The target is the NTP pyrophosphohydrolase MazG-like domain-containing protein, from bacteria.

Target sequence: MTKLEEEIEELKEALLLGEKEKAKDELGDILFVLVNLSRFLKVHPEKALSRTIRKFKTRFRYVEKRLQSMGKSFEQSNLAEMDGLWEEAKARSKRKARGAKAS

Starting minibinder: SNARLARQLTALFAAVLRPIMRRAGRQFIREEEEENGGDNLSPAERAEIRRRAAEFVSFVSAREMRKFKKRLKKYLAQ

Folding the sequences together gives this model.
Amino acid sequence: MTKLEEEIEELKEALLLGEKEKAKDELGDILFVLVNLSRFLKVHPEKALSRTIRKFKTRFRYVEKRLQSMGKSFEQSNLAEMDGLWEEAKARSKRKARGAKAS
Amino acid sequence: SNARLARQLTALFAAVLRPIMRRAGRQFIREEEEENGGDNLSPAERAEIRRRAAEFVSFVSAREMRKFKKRLKKYLAQ
């Protein structure tokens, strides 16, 4: 964690000073630290990313279904409505997890 | 200044987010095609899955950018 904090500070400094090549190097160092941390924690970073993508897809499909039930395409909706439906999808999956455990 | 730093960090985040969301779009297409018939899908069905993937990528990218900008503003807030 301390190493990650150090690399973030070096990235901020490079950006502030307009040192573009140094900023690229510091981003690489941050990614390297994150990969090593995931290995230490026995987390597979590619699997973790795929899990997050699948989670987002599930929420998006819920938004699609809700808009379809309203007779709307995405073009006929707006960002606030879709954000609200996304938050519904997020809350719904948490309730399903709790409900399954309670039964 | 904080404004210049915020623009630079936002640009960096967008550059990192773009390839991640391209991968997300490919995963969306792969999984939807497998779920809905695989090699038996018609060209029209494949086109619809790709259209939905584009909407998925666009919507999620916009959400992640808004979240990043909000957190960055709070972090740099004074």

Every structure and binding outcome here comes from prediction, not measurement.

## Step 1: F28Y and E32D

If you make F28Y and E32D in this binder, predicted binding drops sharply. In the starting design, F28 rests against the target's K57 and F60, while E32 forms salt bridges with K57 and R61. The variant has no reliable pose, so either the added hydroxyl or the shorter acid could be responsible. The starting design remains the incumbent, the best so far.

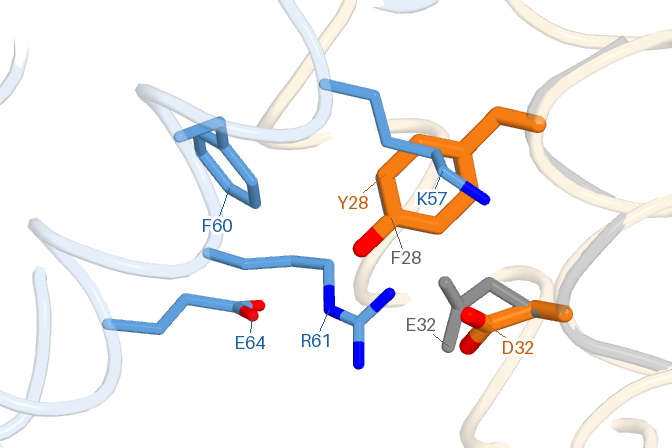
F28Y and E32D, overlaid on the earlier pose near target K57, F60, R61 and E64, with old side chains gray, new ones orange and target residues blue. Here and below, any dashes link polar atoms that lie close in one sampled model; the text goes by what most predictions agree on, which may be fewer bonds.

## Step 2: G25A and D39E

In silico, G25A and D39E should make little difference to affinity. Neither binder position, one in the first helix and one in the loop, touches the target consistently before or after. The incumbent stays.

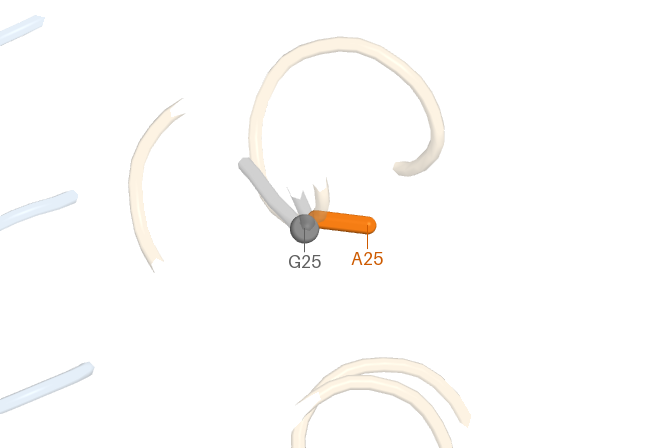
G25A, with no target residue near enough to draw.

## Step 3: L9F and F59Y

According to the prediction, L9F and F59Y make the binder better at holding the target. F9 leans on the target's L15, as the leucine did. On the second helix, Y59 keeps the phenylalanine's contacts with the target's F60, L79, M82 and W86, and adds hydrogen bonds to the D83 side chain and the backbone of M82 and D83.

A hydroxyl finding partners at the edge of a greasy pocket is a plausible explanation, though F9 may contribute. Both replacements enter the incumbent.

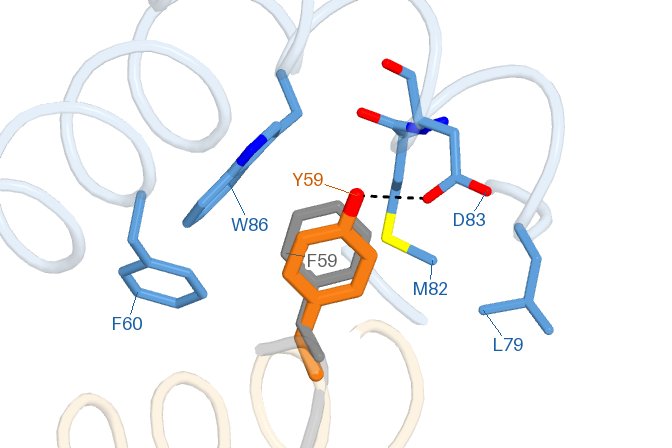
F59Y among target F60, L79, M82, D83 and W86.

## Step 4: E31D and F56L

Make E31D and F56L, and predicted binding goes down. The shorter D31 keeps a salt bridge to the target's K57 but loses R54. L56 still touches the target's K57 and F60, but no longer its F56. The pose shifts, and the binder's R23 and Q27 lose their hydrogen bonds. The smaller side chains may seat the helices less well, and neither is kept.

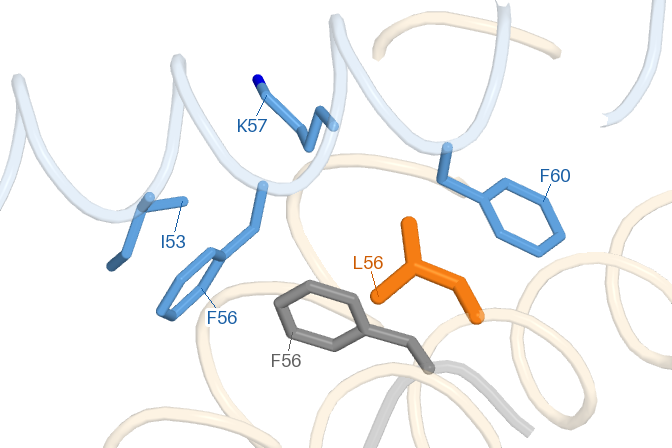
F56L beside target I53, F56, K57 and F60.

## Step 5: L5R and A24L

In silico, L5R and A24L should leave affinity about where it is. R5 trades a nonpolar contact with the target's L16 for a hydrogen bond to its backbone. L24 sits on the target's I53 just as alanine did, so the extra bulk finds no new partner. The incumbent is unchanged.

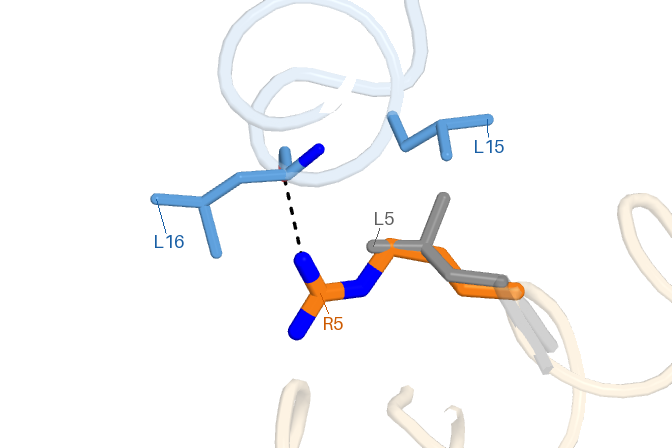
L5R near target L15 and L16, with the old binder overlaid on the new pose.

## Step 6: E32D and G38D

The prediction is that E32D and G38D make the binder far worse at holding the target. No dependable pose emerges. The binder's G38 had no lasting target contact, whereas E32 paired with the target's K57 and R61.

Both variants carrying E32D have now lost their pose, suggesting that glutamate's reach matters, although losing a flexible loop glycine could also hurt. Both replacements are dropped.

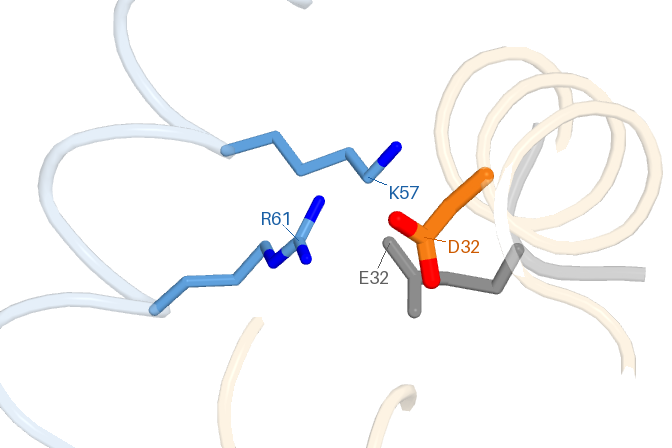
E32D, overlaid on the earlier pose beside target K57 and R61.

## Step 7: E31S and E64W

If you make E31S and E64W, predicted binding stays roughly put. S31 gives up salt bridges to the target's R54 and K57 but hydrogen-bonds to K57, which also picks up the binder's E35. W64 settles against the target's F56, which the glutamate only grazed. Gains and losses may cancel, and the incumbent stands.

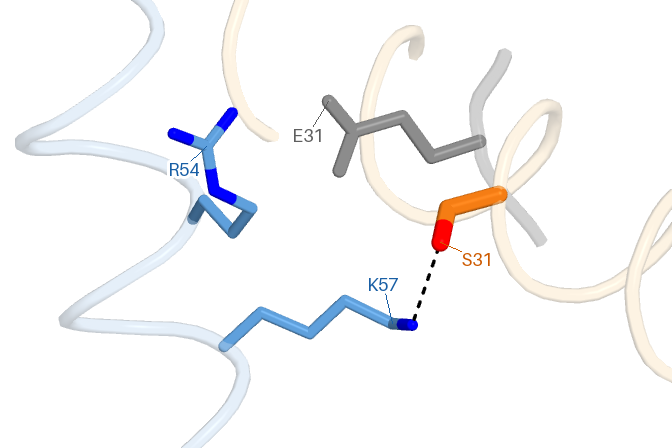
E31S beside target R54 and K57.

## Step 8: Q8G and E55H

In silico, Q8G and E55H should raise affinity. Binder position 8 only brushes the target either way, though nearby L5 and F9 gain contacts with the target's L15 and L11, respectively. E55 lay against the target's F60 and F74, with its negative charge close to the target's E64. H55 keeps that packing, removes the repulsion and hydrogen-bonds to the target's E75.

Shedding an acid beside an acidic patch probably helps, but the glycine may share the credit. The pair joins the incumbent.

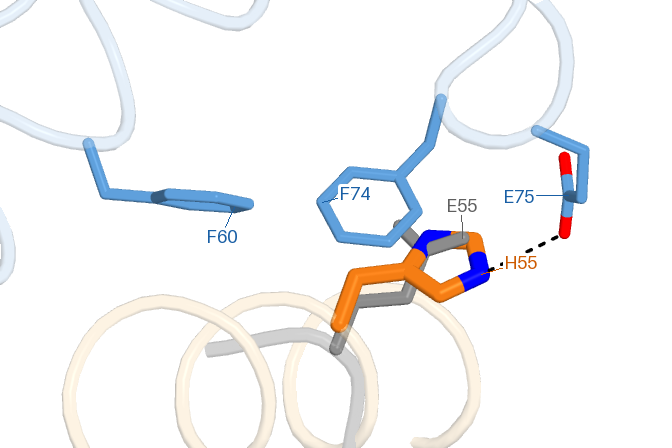
E55H with target F60, F74 and E75.

## Step 9: F9Y and E35H

According to the prediction, F9Y and E35H leave the binder's hold much the same. Y9 stays on the target's L11 and L15 but lets go of K12, and H35 loses the salt bridge to the target's R61. New packing by the binder's I20 and M21 may compensate. Neither replacement is carried forward.

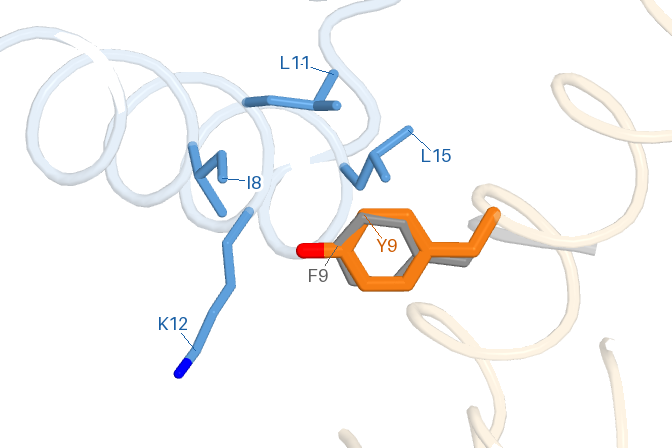
F9Y near target I8, L11, K12 and L15.

## Step 10: Q27D and R66K

Make Q27D and R66K, and predicted binding hardly moves. D27 loses glutamine's hydrogen bond to the backbone of the target's S50 and only skims I53. K66 preserves the salt bridge to the target's D83 but leaves L79. The binder's I20 and M21 again gain contacts, perhaps offsetting the losses. The incumbent holds.

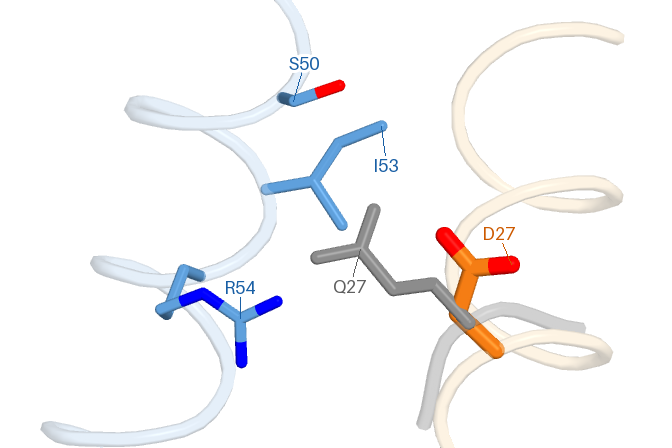
Q27D near target S50, I53 and R54.

## Step 11: R23I and E31Q

In silico, R23I and E31Q should not appreciably alter affinity. I23 touches the target's E46 and L49 but cannot make arginine's hydrogen bonds to S50 and the E46 backbone. Q31 lies against the target's R54 and K57 without salt bridges, while the binder's E35 pairs with R54. As with serine, a neighboring acid seems to cover for the charge lost at position 31. The incumbent stays.

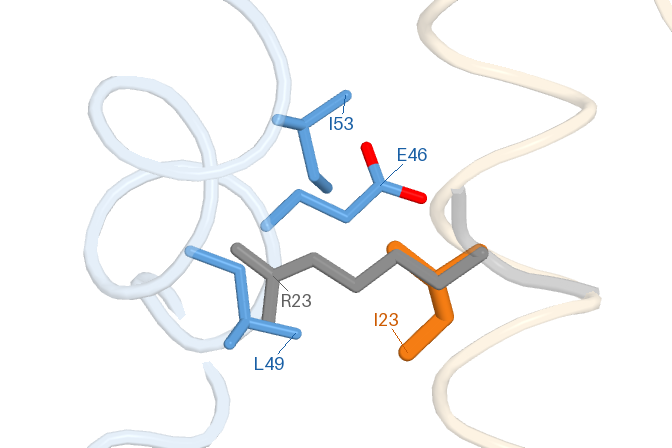
R23I near target E46, L49 and I53, with the old binder overlaid on the new pose.

## Step 12: L12T and A62S

By the prediction, L12T and A62S make the binder no better or worse at holding the target. The smaller, more polar T12 loses leucine's packing against the target's L11 and L15, while position 62 remains at the fringe of the target's L79. The contacts do not explain why this costs so little. Neither replacement is kept.

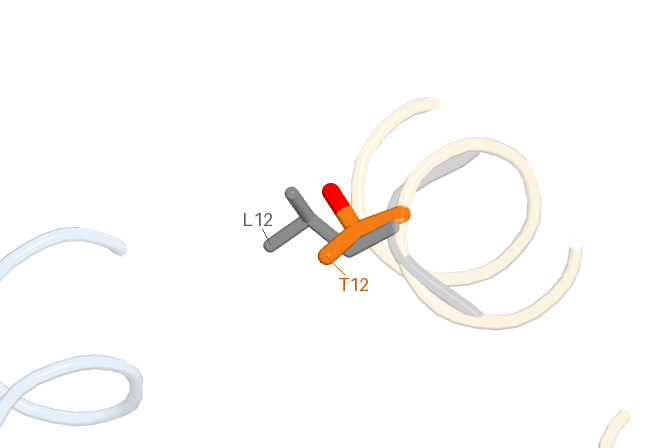
L12T, with the old binder overlaid on the new pose and no target residue near enough to draw.

## Step 13: E64Q and Y75W

If you make E64Q and Y75W, predicted binding goes up. Q64 keeps the glutamate's contact with the target's F56, now without a charge beside the ring. Near the binder's C-terminus, W75 lies against the target's K12, which the tyrosine scarcely reached, and the binder's V16 gains contact with the target's L27.

Tryptophan's broad face suits lysine's long hydrocarbon stem, though either replacement could account for the gain. This variant becomes the incumbent.

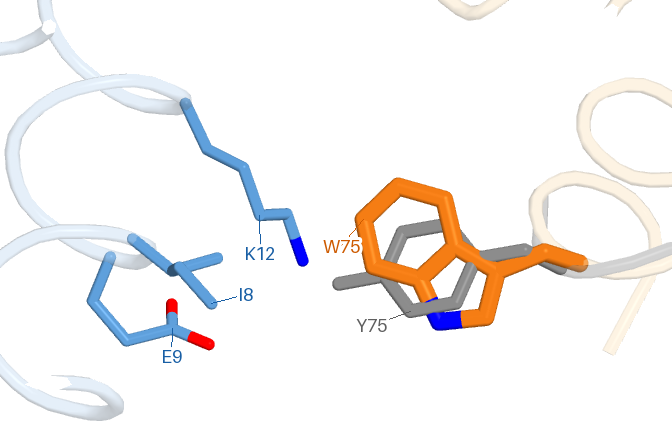
Y75W beside target I8, E9 and K12.

## Step 14: R4Q and H55N

In silico, R4Q and H55N should have little effect on affinity. Q4 keeps arginine's hydrogen bond to the backbone of the target's L16, though not its packing. N55 still touches the target's F60 and F74 but loses the bond to E75. Avoiding a negative charge at position 55 may therefore matter more than that bond. The incumbent is retained.

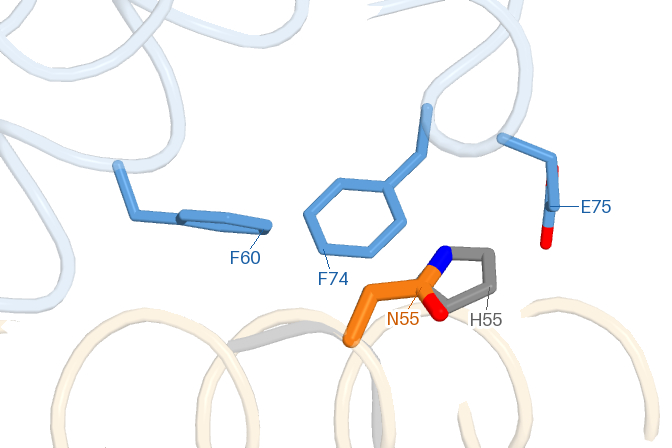
H55N with target F60, F74 and E75.

## Step 15: G8Q and Y59F

According to the prediction, G8Q and Y59F weaken the binder's hold. Both restore starting residues. Q8 makes no stable contact, and nearby R4, L5 and F9 each lose some packing. F59 fills the same pocket but cannot hydrogen-bond to the target's M82 and D83. This supports a role for the hydroxyl without separating it from the glycine's. The incumbent keeps G8 and Y59.

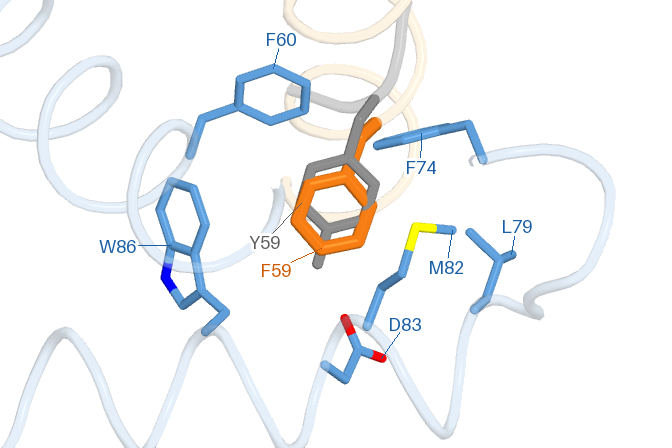
Y59F among target F60, F74, L79, M82, D83 and W86.

## Step 16: L12M and E31W

Make L12M and E31W, and predicted binding falls steeply. The pose shifts, with M12 leaving the target's L11 and L15, and W31 making none of glutamate's contacts with R54 and K57. Earlier variants tolerated losing position 12's packing or position 31's charge, so tryptophan's bulk is the likelier cause, though it is not tested alone. Both replacements are discarded.

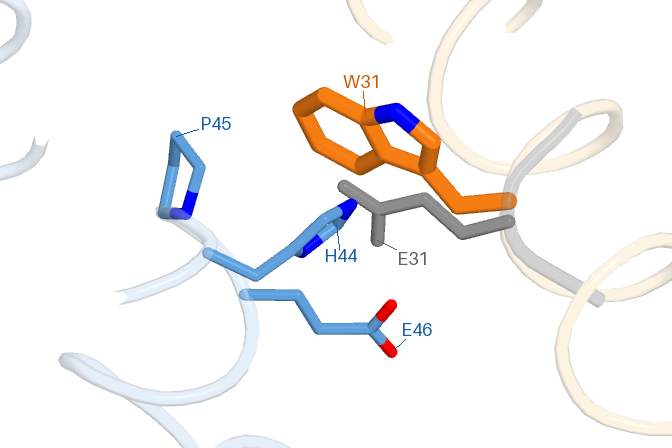
E31W near target H44, P45 and E46, with the old binder overlaid on the new pose.

## Step 17: I20R and F28L

In silico, I20R and F28L should lower affinity greatly. In the incumbent, I20 just reaches the target's L49 and F28 rests on K57, but the variant yields no trustworthy pose. A charge beside a nonpolar surface and the loss of an aromatic ring are both plausible causes. The incumbent stays.

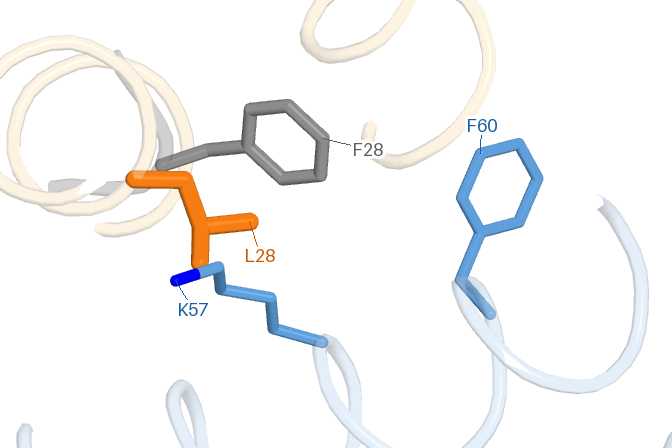
F28L, overlaid on the earlier pose near target K57 and F60.

## What this target wants

The best design is the incumbent from step 13, carrying Q8G, L9F, E55H, F59Y, E64Q and Y75W. It is predicted to bind far better than the start, with a confidently modelled interface.

Final sequence: SNARLARGFTALFAAVLRPIMRRAGRQFIREEEEENGGDNLSPAERAEIRRRAAHFVSYVSARQMRKFKKRLKKWLAQ

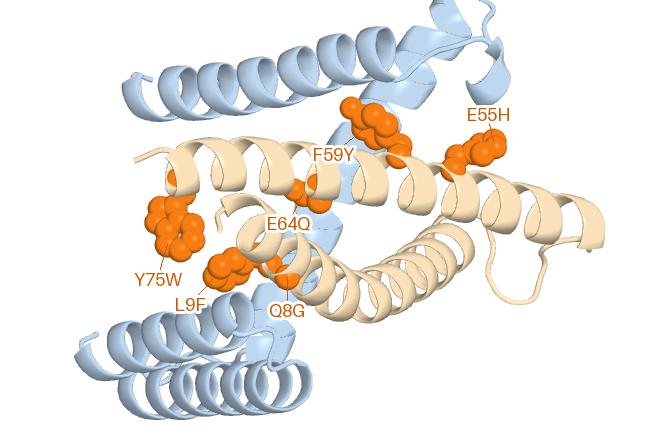
The final complex, with the target pale blue, the binder pale orange and side chains that differ from the start as orange spheres.

The predictions favor aromatic packing along the binder's second helix. F56 meets the target's F56 and F60, while Y59 fills the pocket of F60, F74, L79, M82 and W86 and hydrogen-bonds at its edge. Nearby, they favor a non-acidic residue at binder position 55, neutral Q64, and positive charges at 63 and 66 facing the target's D83 and E87.

On the binder's first helix, they favor keeping F28 and a full-length glutamate at 32, against the target's K57 and R61. Position 31 accepts glutamate, glutamine or serine. Toward the binder's ends, G8 accompanies the better designs, and large hydrophobic side chains at 9 and 75 cover the target's L11, K12 and L15.

The predictions argue against shortening E32, replacing F28 or F56, putting tryptophan at 31 or arginine at 20, and removing Y59's hydroxyl. Because every replacement came with a partner, each of these preferences remains an inference.